Designing a minibinder against a phage protein

The phage protein target: MQLKLQNKDLLTIKCVLEKLHIQNMKINRGRVKFYKHILTKVEEYYQDEQEILKKVAIINDGGSFATDENGNIQLQDGESYENVNHQLNELAQEKAVFHAGEYEEQYKTFFVWLTECEEDLTMDESILVDELLEQFEKQISEEEK

The starting minibinder: SELERAREEFEEAVEEAREAGEPEGEVYFRLKQLALAFYFEFGDSDVYDIAYKVKKKYEESLR

The predicted pose of the binder on its target:
Amino acid sequence: MQLKLQNKDLLTIKCVLEKLHIQNMKINRGRVKFYKHILTKVEEYYQDEQEILKKVAIINDGGSFATDENGNIQLQDGESYENVNHQLNELAQEKAVFHAGEYEEQYKTFFVWLTECEEDLTMDESILVDELLEQFEKQISEEEK
Amino acid sequence: SELERAREEFEEAVEEAREAGEPEGEVYFRLKQLALAFYFEFGDSDVYDIAYKVKKKYEESLR
């Protein structure tokens, strides 16, 4: 089983997974395995953002980013916010790929439960969960062939 | 703590932006910029979780 999310959506899914109410430990193991994969991708995403900024930001003598009174990161001469934001936006739209690997049955058990789950989700959370469920259902449908 | 300082800065940024009448998109941009700067300074990804919670609280206040 393979699932994909844009980097910009990782944190929203992380927070959804944290608030789910699961009493069945077999189901919850699938949630935990997926959650751990999410954590790895989140850290990679944040570190990649930092690598972009380190090249263009002004760094204070103490090793922090220089910021203005509004908290905006100040850029080196010749750099533009438009170009930096373009790079950050391209990174945000890149897809993190999740392979279930040896945890295939645990992922299936969790995602079956998730199709029937009625958690109180915001609209943006619901959209992302639905996108994941569509990927899951497509793969299950293909396996039945 | 460093995470407590970050929370206070996020909340202050939202309040300042709200008082100035800044559009919603500008509030999100300021929160992201602060989170990037704090993560570089602390190395603790929990600053992003805190920024997310402050953002959700702000969104609820718009209802």

All structures and binding effects here are model predictions, and experiments might show something different.

The first variant, F40M, is predicted to bind far worse, so the starting design remains the parent, the design on which each edit is made and against which it is judged. In the binder's second helix, Phe40 lies against target Gln50, Lys54, Ile59, Ser64 and Phe65. Methionine is also hydrophobic, but flexible. It yields no reliable pose, so the contacts cannot explain the loss.

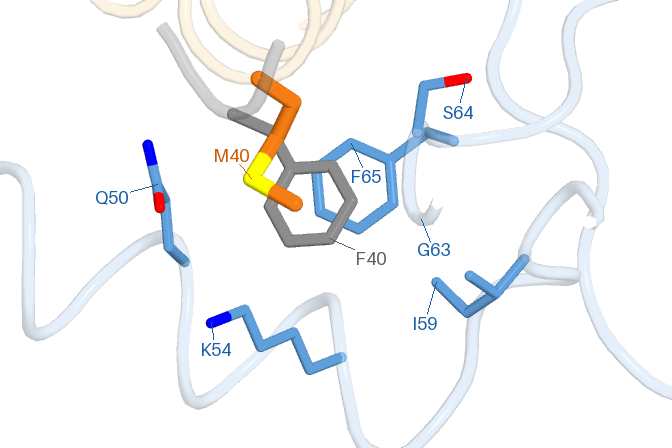
F40M beside target Gln50, Lys54, Ile59 and Phe65, with the old side chain gray, the new one orange and target residues blue. The close-ups each come from a single predicted structure, whose polar contacts are dashed; the text counts only contacts that most of the models share.

Y39V ranks lower and is dropped. Binder Tyr39, also in the second helix, hydrogen-bonds to target Glu43 and rests against Tyr46 and Gln50. Valine only grazes Gln50, probably because it is too short to reach across this helical surface.

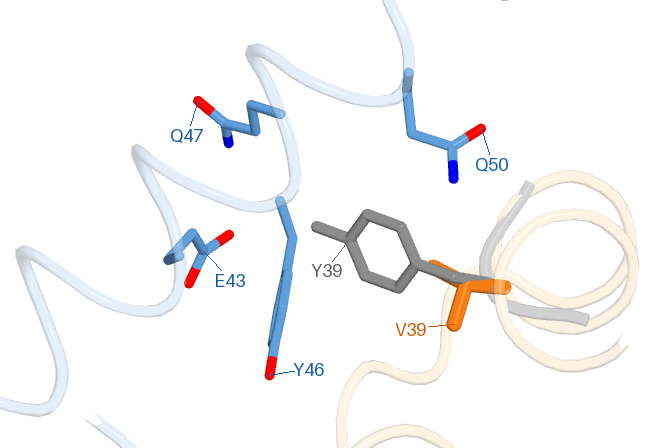
Y39V with target Glu43, Tyr46, Gln47 and Gln50.

A37S/F40A is predicted to bind better and becomes the parent. In the second helix, binder Ala37 rested on target Ile73, whereas serine lightly brushes Phe65, Thr67 and Ile73. Ala40 keeps only the Phe65 contact from the broad patch that phenylalanine covered. Elsewhere, binder Gln33 gains a hydrogen bond to target Asn72. Removing bulk may let the helix settle differently against the target's loop, but neither edit can be credited alone.

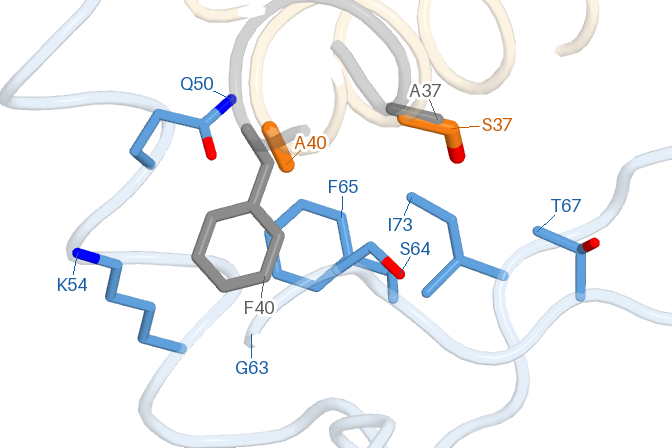
A37S/F40A with target Gln50, Lys54, Phe65, Thr67 and Ile73.

With Q33N the modelled interaction gets stronger, and the edit is carried forward. From the second helix, binder Gln33 hydrogen-bonded to target Asn72 and the backbone of Ile73. Asparagine, one carbon shorter, bonds to the backbone of Gly71 instead and still touches Ile73. Binder Leu36 also gains contact with target Phe65 and Ile73, suggesting that the shorter amide allows a snugger fit along the loop.

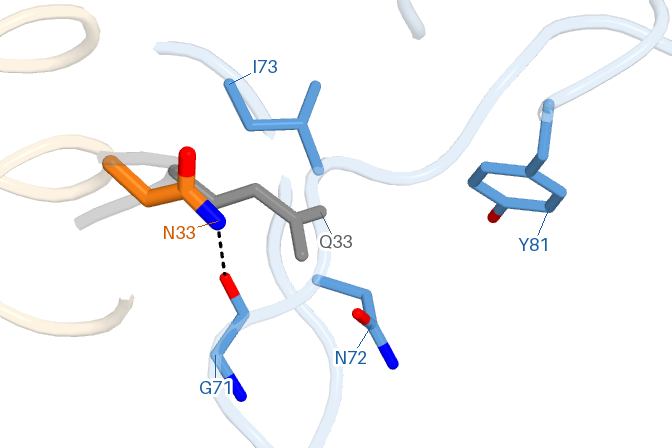
Q33N with target Gly71, Asn72 and Ile73.

L36R is predicted to boost binding, giving a new parent. Binder Leu36, in the second helix, contacted target Glu49, Leu53, Phe65 and Ile73, and its backbone hydrogen-bonded to Gln50. Arginine keeps all of this and forms a salt bridge with Glu49, while binder Lys32 loses its own. Binder Arg30 also gains a hydrogen bond to the backbone of target Glu69. Arginine likely suits this site because its hydrocarbon stem can stand in for leucine while its charged tip meets the acid.

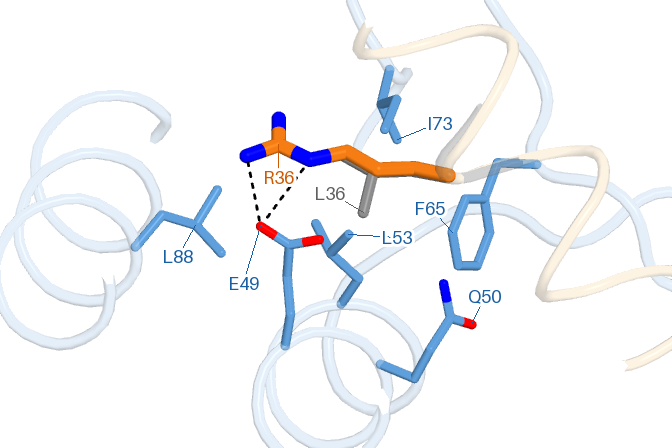
L36R with target Glu49, Gln50, Leu53, Phe65 and Ile73.

A13L ranks about level with the parent and is not kept. Position 13 lies in the binder's first helix, where neither alanine nor leucine has lasting contact with the target. A few contacts elsewhere disappear, without evident cost.

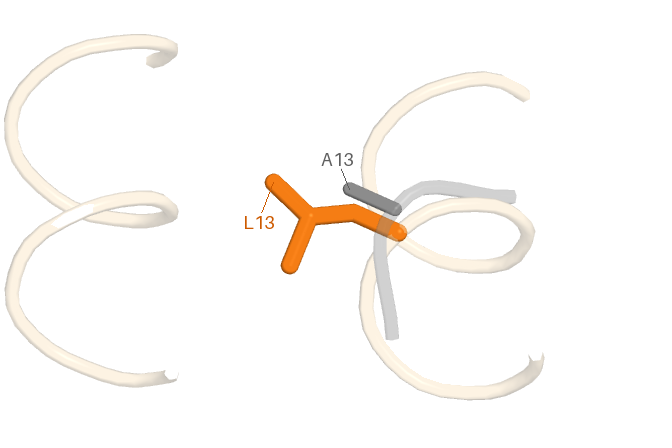
A13L, with no target residue near enough to draw.

For E16H, predicted binding is essentially unchanged, and the parent stays. Neither glutamate nor histidine engages the target from this first-helix position, which probably explains why removing the negative charge matters so little.

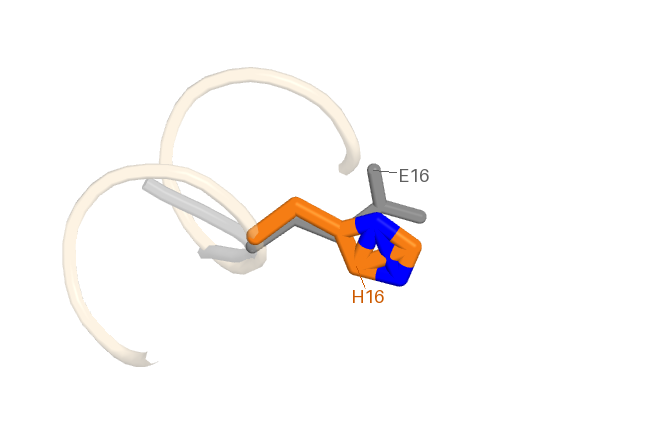
E16H, with no target residue in range to show.

A17L is computed to be neutral and is set aside. Binder Arg30 picks up a contact with target Gly71, but position 17, in the first helix, stays clear of the target with either residue. Extra hydrophobic surface here has no target partner to bury itself against.

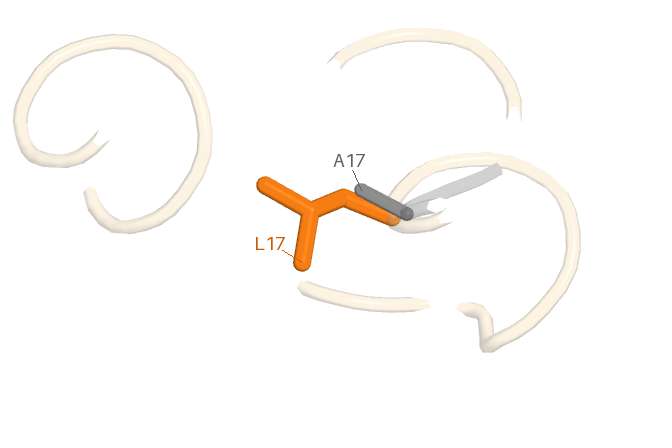
A17L, too far from the target for any of its residues to appear.

F29W leaves the modelled interaction about as strong as before and is not adopted. Binder Phe29, in the second helix, leans on target Asn72, and tryptophan replaces that contact with a hydrogen bond to the same residue. The exchange appears to be an even one.

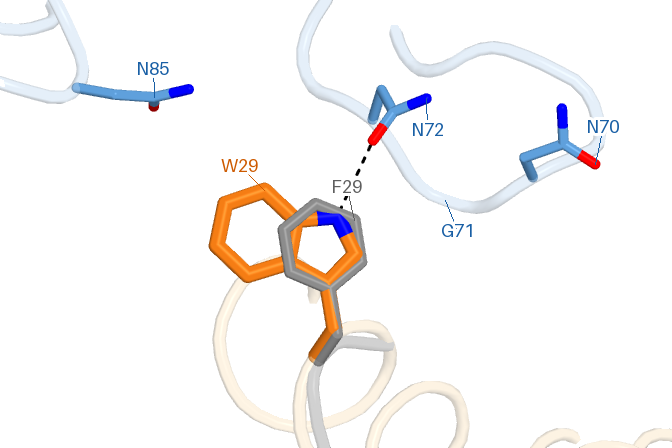
F29W with target Asn70, Gly71, Asn72 and Asn85.

K56F is predicted to diminish binding, so lysine stays. In the binder's third helix, Lys56 touches and hydrogen-bonds to target Thr122 and forms a salt bridge with Asp124. Phenylalanine can form neither bond and only skims Thr122, and binder Tyr52 loses contact with target Thr12. This acidic, polar patch seems to need a charged partner more than a hydrophobic ring.

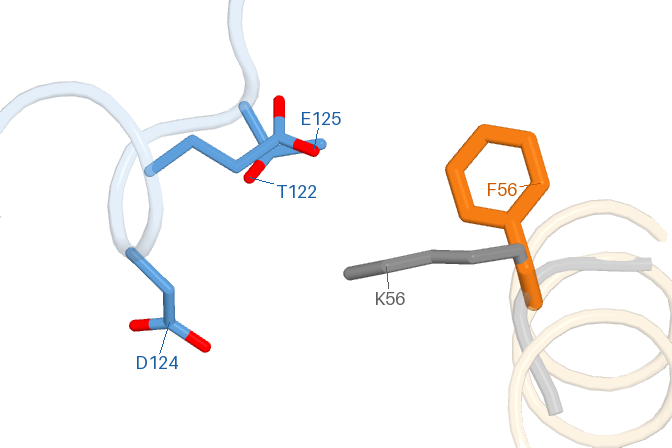
K56F with target Thr122, Asp124 and Glu125.

S37Q is computed to be strongly unfavorable and is discarded. In the current parent, binder Ser37 sits against target Phe65 and hydrogen-bonds to its backbone. Glutamine touches Phe65 and Thr67 but loses that bond, while binder Arg30 lets go of target Glu69 and Asn70, and binder Glu41 of Ser64. Losses on both sides suggest that the longer side chain pushes the loop away from the second helix.

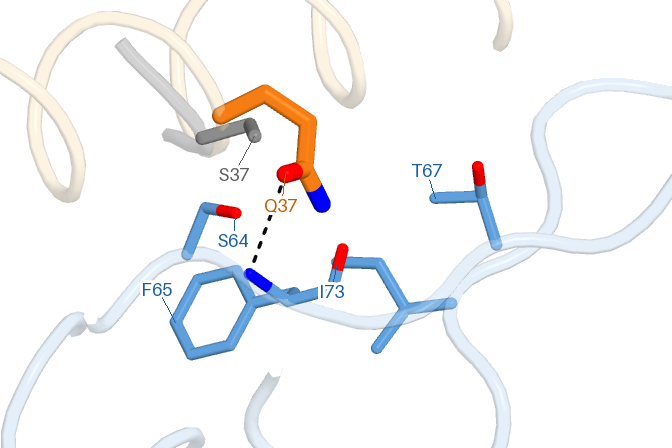
S37Q with target Ser64, Phe65, Thr67 and Ile73.

E41H ranks below the parent and is left behind. Binder Glu41, late in the second helix, touches target Ser64. Histidine keeps that contact and also reaches Gly62, hydrogen-bonding to its backbone. The contacts do not explain the decline, and a new hydrogen bond is evidently no guarantee of a predicted gain.

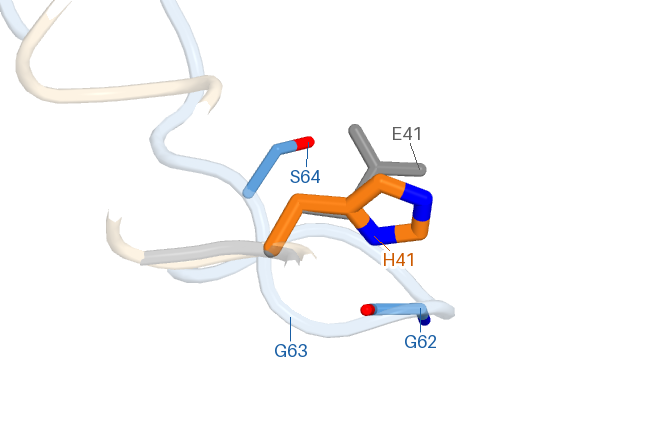
E41H with target Gly62, Gly63 and Ser64.

S37H/A40R is predicted to bind much worse, and neither edit is retained. Binder His37 preserves the hydrogen bond to the backbone of target Phe65 but loses serine's close fit against that residue. Arg40 extends beyond Phe65 to Ser64 and Gly63, bonding to the glycine's backbone. Meanwhile the binder's Arg30, Glu41 and Tyr52 lose their links to target Glu69, Ser64 and Glu125, respectively. Crowding between the second helix and the loop is plausible, although the blame cannot be divided between the edits.

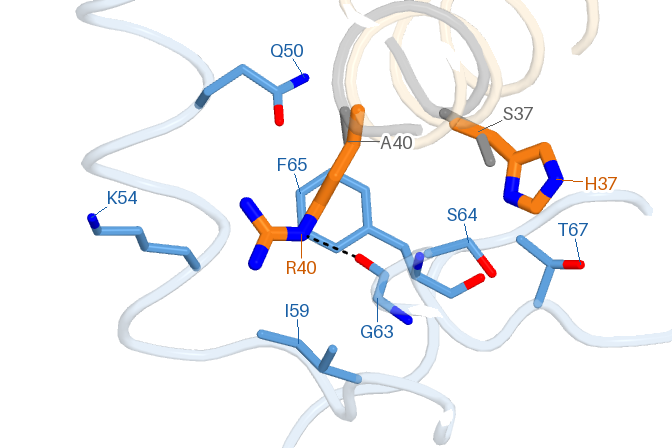
S37H/A40R with target Gly63, Ser64, Phe65 and Thr67.

With S45W the modelled interaction gets much weaker, and the parent stands. Binder Ser45, early in the third helix, hydrogen-bonds to target Glu43 and nestles against Tyr46. Tryptophan merely touches Glu43. Binder Tyr39 also loses target Tyr46, and binder Lys53 comes near the like charge of target Lys14. Despite new hydrogen bonds from binder Tyr48 and Tyr52, the large ring appears to shift the binder out of a close fit.

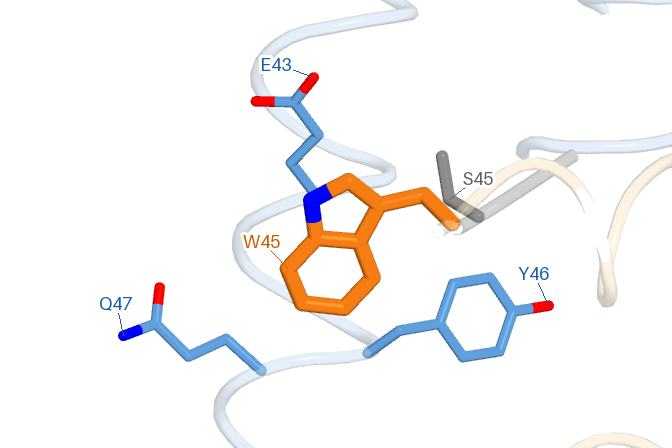
S45W with target Glu43, Tyr46 and Gln47.

Y39S ranks far lower and is rejected. In this parent, binder Tyr39 lies against target Tyr46 and Gln50. The serine variant cannot be placed on the target with confidence, so its contacts are unknown. Taken with the valine result, this suggests that the site needs tyrosine's large ring, for which a hydroxyl alone is no substitute.

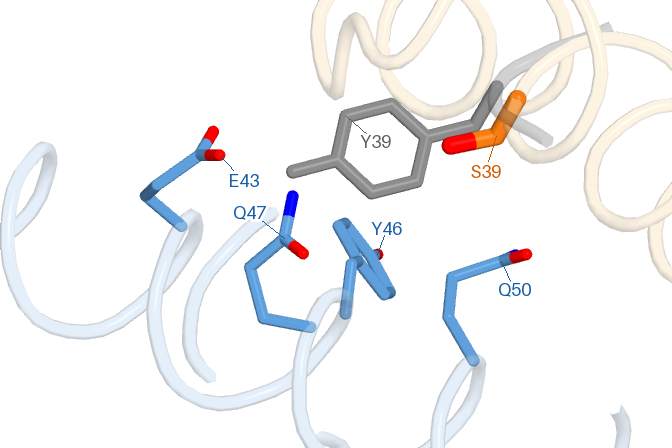
Y39S with target Glu43, Tyr46, Gln47 and Gln50.

Y52F is computed to be unfavorable, so tyrosine remains. From the third helix, binder Tyr52 covers target Leu11, Thr12 and Cys15 and hydrogen-bonds to Glu125. Phenylalanine covers the same patch but lacks the hydroxyl for that bond, and binder Lys56 also loses its hold on target Thr122. The hydroxyl probably helps anchor this part of the helix.

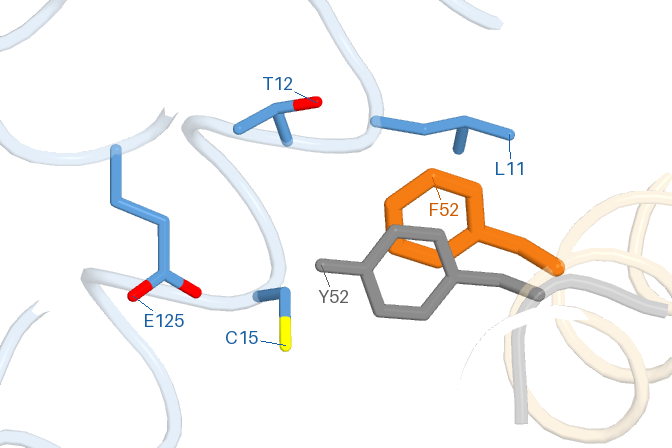
Y52F with target Leu11, Thr12, Cys15 and Glu125.

F29Q makes no real difference to predicted binding and is not taken up. Glutamine gives up the contact that binder Phe29 makes with target Asn72 and forms no lasting replacement. Since tryptophan is tolerated too, position 29 seems to contribute little.

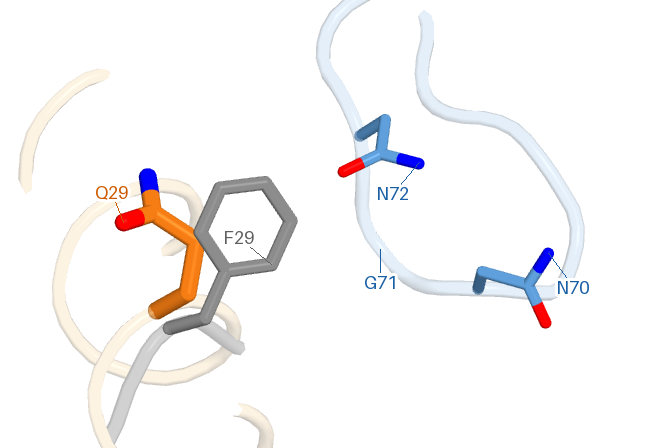
F29Q with target Asn70, Gly71 and Asn72.

The best design overall carries Q33N/L36R/A37S/F40A. It is predicted to bind far better than the starting design, and its interface is modelled with confidence.

Its sequence: SELERAREEFEEAVEEAREAGEPEGEVYFRLKNLARSFYAEFGDSDVYDIAYKVKKKYEESLR

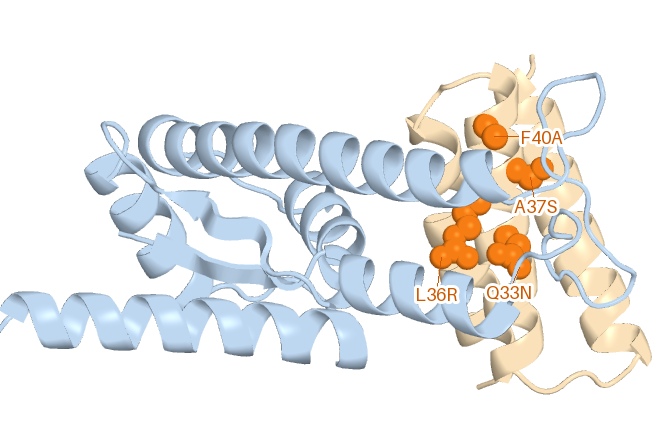
The whole final complex, with the target pale blue, the binder pale orange and side chains that differ from the start as orange spheres.

The predictions favor a binder whose second and third helices carry the interface. Facing the target loop around Phe65 and Ile73, they favor short side chains: asparagine at binder position 33 and serine at 37 to hydrogen-bond with the loop's backbone, and alanine at 40, though the last two are favored only as a pair. Position 36 does best with arginine, which combines hydrophobic contact with a salt bridge to target Glu49. Around target Tyr46, the preference is for a large aromatic ring at binder position 39 and a small polar residue at 45. Further along the third helix, tyrosine at 52 serves both the target's Leu11 patch and Glu125, and lysine at 56 complements target Asp124.

The predictions argue against long side chains at binder position 37, methionine at 40, enlarging 37 and 40 together, histidine at 41 and bulk at 45. They also disfavor shrinking Tyr39 or removing the polar tips of Tyr52 and Lys56. Binder positions 13, 16, 17 and 29 tolerate the edits tried, but offer no predicted gain.